# Designing an antibody Fv against a Novosphingobium peptidyl-prolyl cis-trans isomerase

The target is a peptidyl-prolyl cis-trans isomerase from Novosphingobium: MMPGNAGRLAALVLAAAVSLGAAPASTAPAAPSPAAASVAPKVRVETLTPGTGEKPPEHSYVLINYKGMLPDGTVFDENQKMPMALDEVVPGFALGLVQMQRGGKYKLTIPPELGYGAQASGPIPANATLVFEIDLLDFKTPDEIAVMQQMHDQQLQGQQAPAPAPQPGQ

The starting heavy and light chains, each numbered sequentially, are: VH: EVQLVESGGGLVQPGGSLRLSCAASGFNFSGYSMSWVRQAPGKGPEWVANINYWNGTTHYVDSVKGRFTISRDNAKNSLYLQMNSLRAEDTAVYYCARSSRTNRALDYWGQGTLVTVSS VL: DIQMTQSPSSLSASVGDRVTVTCRASEFILYYLNWYQQKPGKAPKVLIYAADKLESGVPSRFSGSGSGTDFTLTISSLQPEDFATYYCQQDLGYPLTFGQGTKLEIK

Folding the sequences together gives this model.
């Protein structure tokens, strides 16, 4: 079954950041040095509403609301309570999310080389800068998931477990 | 229209080899991670292997590590599974499947190709 | 490996019934749970991703809920075309793993 809505297309957009473009060893004449290979492309993260506490480290699992837009404000995708593994998203999205705090709202700007690159993708034109508004609802590290599992196992063996803190829900 | 067409299945003796192919069309193949999933008769699906589109990293279920190799050729819009040292428990229908870009849900599957490993 | 256990293994129901199927993970998988429908002779087809999100083109009578280790697929008013086997699948970690299935049969 083919995904037919804008939400699926935006997921496609994020995956296109593989077009980080700076292929070494090309015979391209007079090309600028591979500055992209020596200088990591950057995303821009603006805080709209501050969060608190730690930022997601590498290998985290995040839960977000997001709205994906072109620079002119045209929305091409949005979703609520979307879980994403940082290891499985494209670098531009991961680079943004590691700068955010739980409970905050942010504007993430992804340059084309960390987004779709030179290829158009559905409603997204070639070489598009992408703008996302993101609520970082929650995140967990692999260690935190392991601790949650250990607490669950203790609850099954023991009597009264402490009431668990509510998960960030919907 | 997204299409995935598997081929290369057949009857093989234990210890033998087969190479499965999956021809993709109707989408930008190079922009998607791909999986092989197998289903033994009367059983549920078992994910076998995948290959990530952005970095080429592969993952395998333990029972096939060292015996199976997943690969892709983006110029040919094709996914492959090289299966060596086949065992009876590898008997299944093998599906080529496309990963969703937001998660690892398998949003399109081919028709499958049957591999029978029998003496 | 994260094992996925479905209940019941099979279920008989009539058109128009409300049906629920459950899936339990052996480890916490947060919201990383997908549901598939498979009809005889066909490949599985995804219905629900991320525990509760409906795949495009899937009828609204299907819904998912749950988080952590316990998940439910609900069909609010069973239709003749819904008789199939249903599988859950976690995608938090490798290897990706499926439940053993719940066969939904006409009563």
């Amino acid at each position: 079954m083919m995904p037919g809505n804008a939400g699926r297309l935006a997921a496609l957009v994020l995956a296109a950041a593989v077009s980080l473009g700076a292929a070494p060893a090309s015979t391209a004449p007079a090309a600028p040095s591979p500055a992209a290979a020596s200088v990591a492309p950057k995303v821009r993260v603006e805080t709209l509403t501050p969060g608190t506490g730690e930022k997601p480290p590498e290998h985290s699992y995040v839960l977000i609301n997001y709205k994906g837009m072109l620079p002119d404000g045209t929305v091409f995708d949005e979703n609520q309570k979307m879980p994403m593994a940082l290891d499985e998203v494209v670098p531009g999205f991961a680079l943004g999310l590691v700068q955010m705090q739980r409970g905050g709202k942010y504007k993430l700007t992804i340059p084309p080389e960390l987004g779709y690159g030179a290829q158009a993708s559905g409603p997204i034109p070639a070489n598009a800068t992408l703008v996302f508004e993101i609520d970082l609802l929650d995140f967990k590290t692999p260690d935190e998931i392991a601790v949650m599992q250990q607490m669950h196992d203790q609850q099954l063996q023991g009597q009264q477990a402490p009431a668990p803190a509510p998960q960030p829900g919907q | 229209e997204v299409q995935l067409v598997e081929s290369g299945g057949g009857l093989v003796q234990p210890g033998g080899s087969l190479r499965l192919s999956c021809a993709a069309s109707g989408f930008n193949f190079s922009g998607y991670s791909m999986s092989w999933v197998r289903q033994a008769p009367g059983k549920g699906p078992e994910w076998v292997a995948n290959i990530n589109y952005w970095n080429g990293t592969t993952h395998y279920v333990d029972s096939v590590k060292g015996r199976f190799t997943i690969s892709r050729d983006n110029a040919k819009n094709s996914l492959y599974l090289q299966m060596n040292s086949l065992r009876a428990e590898d008997t299944a229908v093998y599906y080529c499947a496309r990963s969703s870009r937001t998660n690892r849900a398998l949003d399109y599957w081919g028709q499958g190709t049957l591999v029978t490993v029998s003496s | 490996d994260i094992q996925m256990t479905q209940s019941p293994s099979s279920l008989s129901a009539s058109v128009g019934d409300r049906v629920t199927v459950t899936c339990r993970a052996s480890e916490f998988i947060l919201y990383y749970l997908n549901w598939y429908q498979q009809k005889p002779g066909k490949a599985p087809k995804v219905l629900i991703y991320a525990a509760d999100k409906l795949e495009s083109g899937v009828p609204s009578r299907f819904s998912g809920s749950g988080s952590g280790t316990d998940f439910t697929l609900t069909i609010s008013s069973l239709q003749p075309e819904d008789f199939a086997t249903y599988y859950c699948q976690q995608d938090l970690g490798y290897p990706l793993t499926f439940g053993q299935g719940t066969k939904l049969e006409i009563k």

All structures and binding outcomes here are computed predictions, not measurements.

Design 1. The predicted effect of heavy Y to A at position 108, with light L to M at 30, Y to M at 49 and K to Q at 53, is strongly detrimental. Light M30 still rests against target K140 and I145, and heavy 108 makes no stable contact either way. However, light 49 loses target M82, and light Q53 lacks the lysine's hydrogen bonds to the target backbone at Q80 and K81. Light Y32 also leaves target M84. This patch probably matters, and the starting design remains the parent sequence.

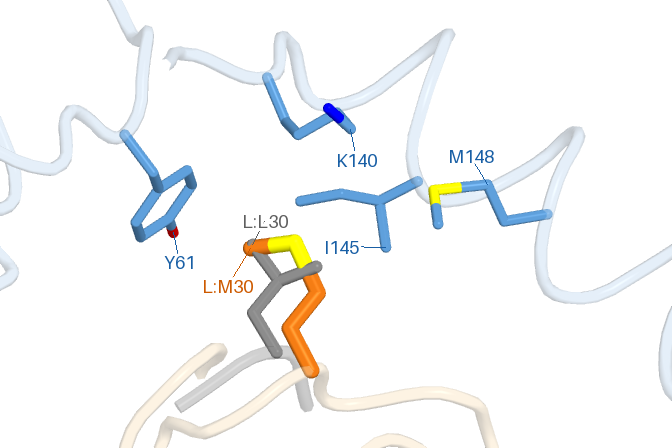
Light L to M at position 30 near target K140 and I145, with the old side chain gray, the new one orange and target residues blue. Dashes in these pictures mark polar contacts in a single prediction; the text goes by what most predictions agree on, which may be fewer bonds.

Design 2. According to the model, heavy W to F at position 54 with R to K at 101 leaves binding about the same. The smaller ring only grazes target E88, where tryptophan sits snugly, and heavy 101 stays marginal. Neither is kept.

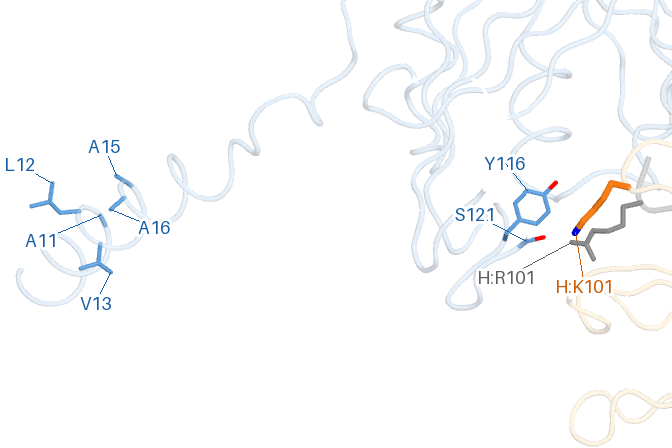
Heavy R to K at position 101, with target A11, A15 and Y116.

Design 3. Heavy T to N at position 102 receives a neutral predicted verdict. The asparagine settles against target M84, which threonine only brushes, but this closer contact brings no evident benefit. The parent sequence stands.

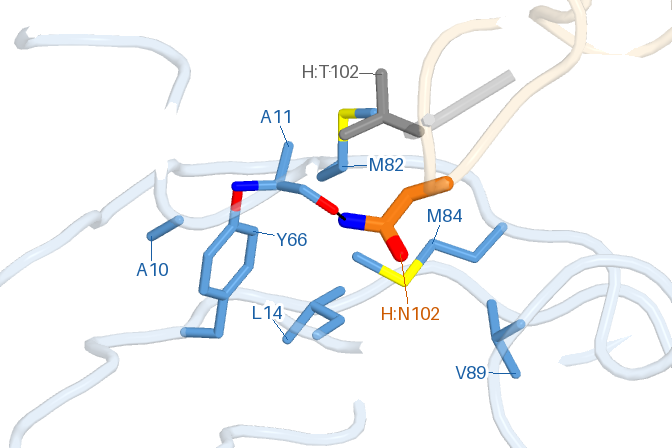
Heavy T to N at position 102, with target Y66, M82 and M84.

Design 4. For predicted binding, heavy R to Q at position 101 is inconsequential. Glutamine meets target A11, and heavy N103 gains a hydrogen bond to the backbone of target P83. The positive charge seems dispensable in this parent sequence, which is retained.

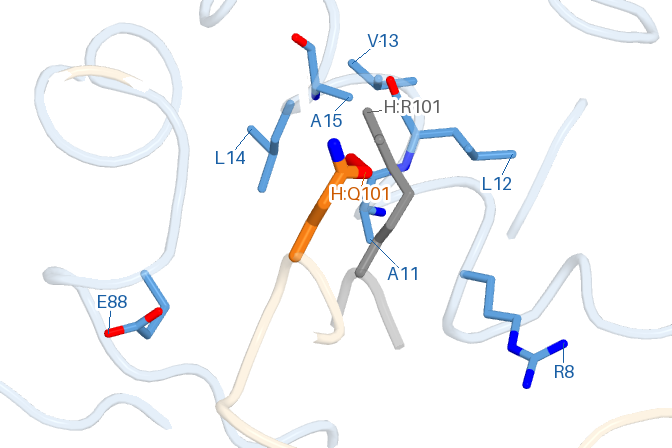
Heavy R to Q at position 101, with target R8, A11 and A15.

Design 5. Heavy N to D at position 28 and R to K at 101, with light F to K at 28 and Y to L at 94, sharply lower predicted affinity. The binder docks differently. Light 28 loses the target helix at M148, Q149 and H152, and leucine at light 94 has no hydroxyl to bond with target E88. These are likelier causes than the peripheral heavy substitutions. All are discarded.

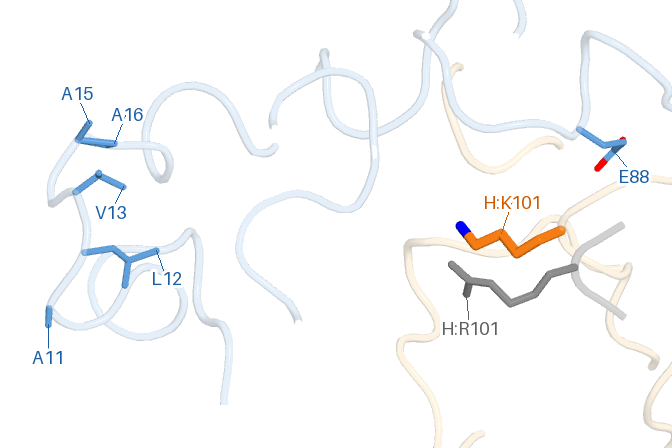
Heavy R to K at position 101, with target A11, A15 and E88.

Design 6. Heavy Y to K at position 53 and Y to F at 108, with light F to M at 28 and K to I at 53, greatly hinder modelled binding. Heavy K53 gains a salt bridge to target E88. Yet light M28 holds only Q149 of the target helix, light I53 cannot make the lysine's hydrogen bonds, and light Y32 leaves target M84. The new charge pair apparently cannot compensate, and the set is dropped.

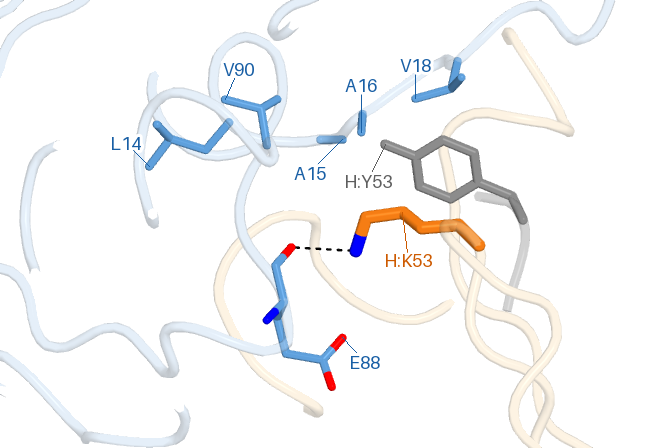
Heavy Y to K at position 53, with target A15, E88 and V90.

Design 7. The computed effect of heavy R to L at position 101 with light Y to G at 94 is very unfavorable. Leucine lies against target R8 and A11, while glycine gives up the hydrogen bond to target E88. Since heavy 101 tolerates other replacements, the missing tyrosine is the stronger suspect. Neither is kept.

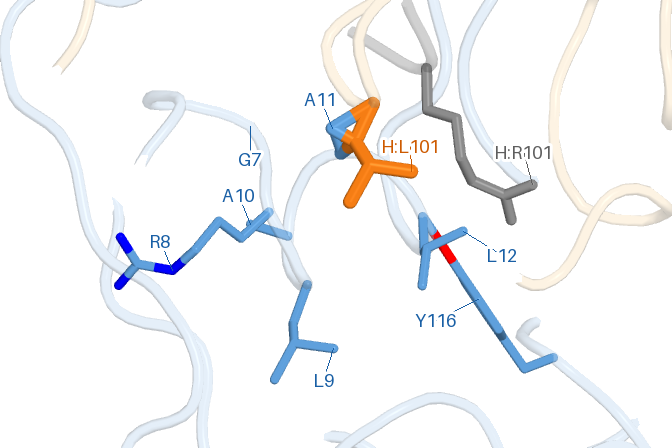
Heavy R to L at position 101, with target R8 and A11.

Design 8. In the model, heavy G to D at position 31 and D to G at 107, with light L to P at 92 and Y to G at 94, greatly decrease binding. No reliable docking emerges, so explanations are tentative. In the parent sequence, which stays, light L92 hydrogen-bonds through its backbone to target Y61, and proline could distort that arrangement. The tyrosine at light 94 is also gone again.

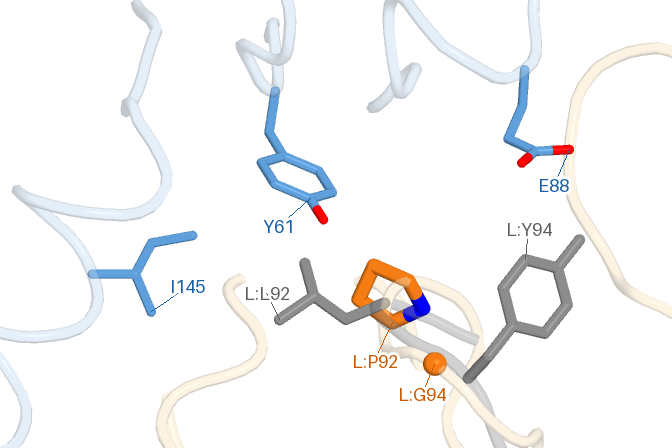
Light L to P at position 92 and Y to G at 94, laid onto the earlier design's pose, with target Y61, E88 and I145.

Design 9. For heavy Y to F at position 108 with light K to G at 53, the predicted verdict is a large loss, again without a trustworthy pose. Heavy Y108 has no stable target contact, whereas light K53 engages the target strand from N79 to M82. Removing the lysine probably explains more. Both are rejected.

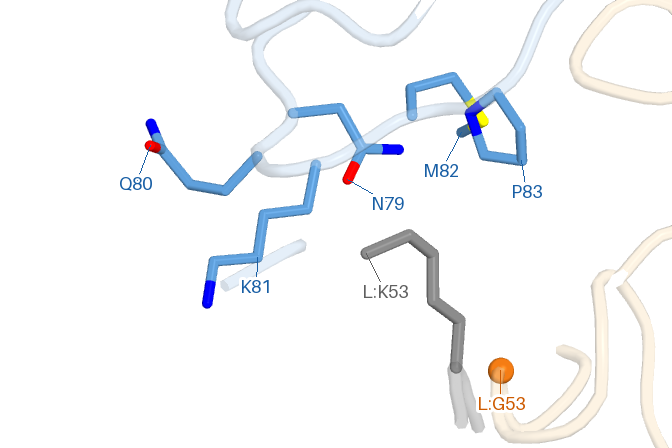
Light K to G at position 53, with target N79 through P83.

Design 10. For predicted binding, light G to R at position 93 is beneficial. Arginine only skims target Y61, but the pose adjusts and neighboring light Y94 now lies against target E88. The gain may be indirect, perhaps because replacing flexible glycine steadies CDR-L3. This becomes the parent sequence.

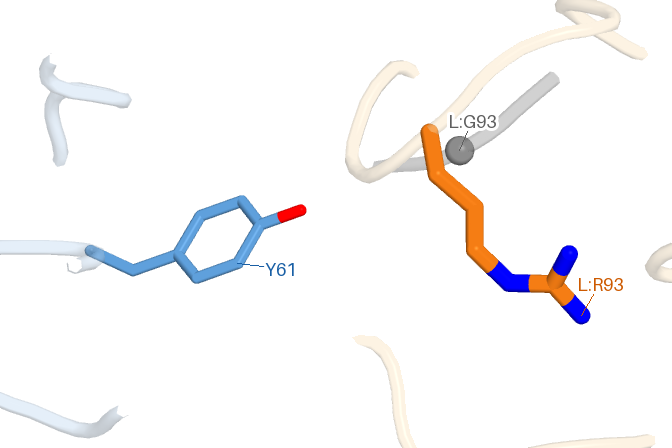
Light G to R at position 93, with target Y61.

Design 11. Heavy Y to W at position 53 keeps predicted affinity roughly unchanged. Either ring covers target V90, while adjacent heavy W54 loses contact with target V89. The larger ring offers no net advantage here and is not adopted.

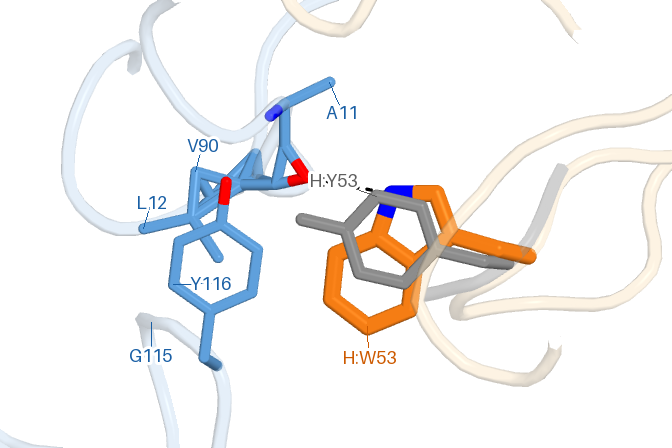
Heavy Y to W at position 53, with target V90, G115 and Y116.

Design 12. On the current parent sequence, heavy T to N at position 102 is binding-neutral in the model. The amide keeps contact with target M84 and adds hydrogen bonds to target Y66 and D77. These may merely replace bonds to water. Threonine stays.

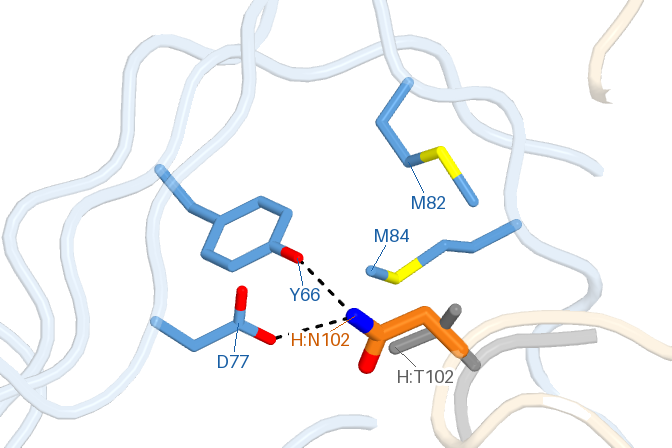
Heavy T to N at position 102, with target Y66, D77 and M84.

Design 13. The predicted effect of heavy F to L at position 27 with light L to P at 92 is severely detrimental. Proline still touches target Y61 but, lacking an amide hydrogen and constraining the loop, loses the backbone bond. Heavy W54 and light Y94 also stop nestling against target E88. Proline is the plausible cause, though heavy 27 could matter without touching the target. Both are discarded.

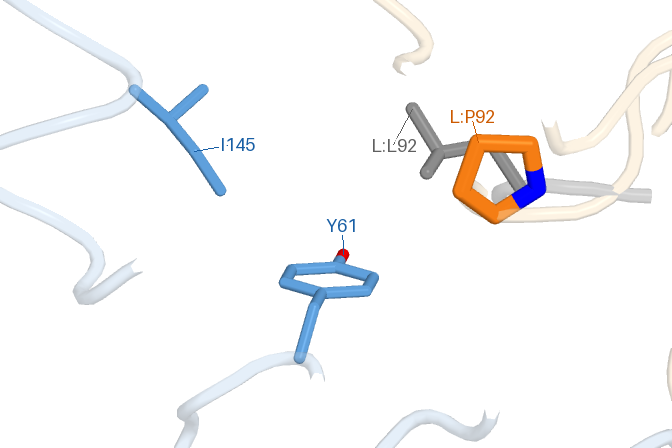
Light L to P at position 92, with target Y61 and I145.

Design 14. According to the model, heavy G to L at position 26, F to S at 27 and T to L at 102, with light A to I at 50, markedly decrease binding. The contacts do not explain this: heavy L102 adds target Y66, and light I50 adds target M82. Crowding or a disturbed CDR-H1 is possible. None is kept.

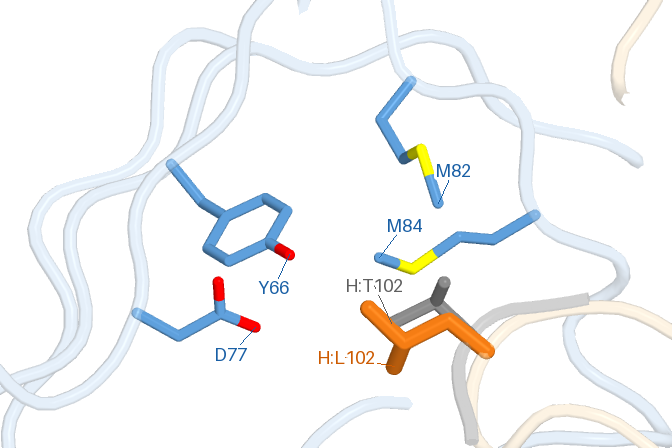
Heavy T to L at position 102, with target Y66 and M84.

Design 15. Heavy F to T at position 27, Y to K at 53 and R to K at 104, with light K to E at 53, give a large predicted loss and no dependable pose. Glutamate cannot donate the lysine's hydrogen bonds to the target backbone. Heavy R104's salt bridge to target E88 and heavy Y53's contact with target V90 are also at risk, so blame cannot be assigned. The parent sequence stands.

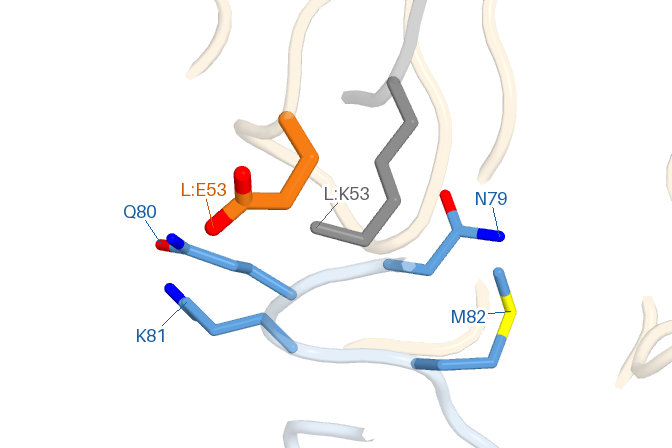
Light K to E at position 53, with target N79 through M82.

Design 16. For modelled binding, heavy G to T at position 31 and T to N at 102, with light Y to F at 32 and L to I at 92, are beneficial. Heavy T31 reaches target Y116 and hydrogen-bonds to target S121, where glycine has no lasting contact. Heavy N102 bonds to target Y66. Light F32 gives up a hydrogen bond but keeps its ring against target Y61, P83 and M84, and light I92 preserves the backbone bond to Y61. The threonine is an attractive explanation, though never tested alone. All four enter the parent sequence.

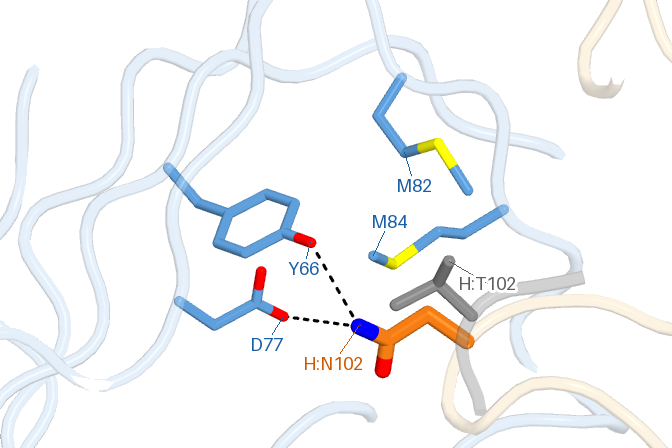
Heavy T to N at position 102, with target Y66, D77 and M84.

Design 17. Heavy Y to W at position 53 with light Y to D at 31 raises predicted affinity. Tryptophan covers target V90 and Y116, as tyrosine does. Aspartate keeps target P83 but loses L63, while the pose shifts and heavy N28 gains a hydrogen bond to target Q119. The tryptophan alone is neutral in design 11, but the parent sequence differs, so neither substitution can claim the credit. Both are kept.

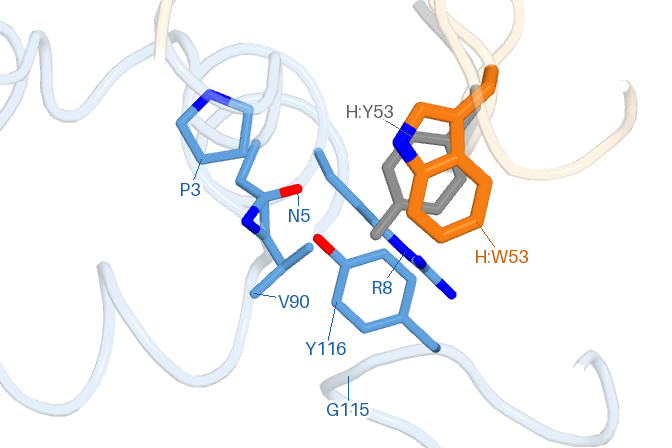
Heavy Y to W at position 53, with target V90, G115 and Y116.

Design 17 is the best overall, with a confidently modelled interface and far better predicted binding than the start. It carries heavy T31, W53 and N102 and light D31, F32, I92 and R93: VH: EVQLVESGGGLVQPGGSLRLSCAASGFNFSTYSMSWVRQAPGKGPEWVANINWWNGTTHYVDSVKGRFTISRDNAKNSLYLQMNSLRAEDTAVYYCARSSRNNRALDYWGQGTLVTVSS VL: DIQMTQSPSSLSASVGDRVTVTCRASEFILDFLNWYQQKPGKAPKVLIYAADKLESGVPSRFSGSGSGTDFTLTISSLQPEDFATYYCQQDIRYPLTFGQGTKLEIK

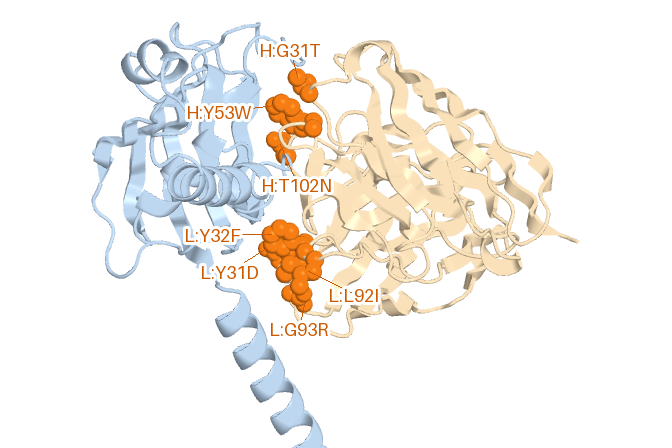
The final complex, with the target pale blue, the binder pale orange and side chains that differ from the start as orange spheres.

On the light chain, the predictions favor lysine at 53 to bond with the target backbone at Q80 and K81, and aromatic rings at 28 for the target's M148 to H152 helix, at 32 for target Y61, P83 and M84, and at 49 for target M82. They favor leucine or isoleucine at light 92, preserving the backbone bond to target Y61, and arginine over glycine at 93. Target E88 is best served by light Y94 and positively charged heavy R104.

On the heavy chain, they favor aromatics at 53 and 54 over target E88 to P91, and small polar side chains at 28, 30 and 31 for the target's Q119 to S121 loop. Heavy 101 and 102 appear more forgiving.

The predictions argue against proline at light 92 and against replacing light F28, K53 or Y94 or heavy F27, although each warning rests on designs with several substitutions. Extra contacts alone do not reliably improve predicted binding.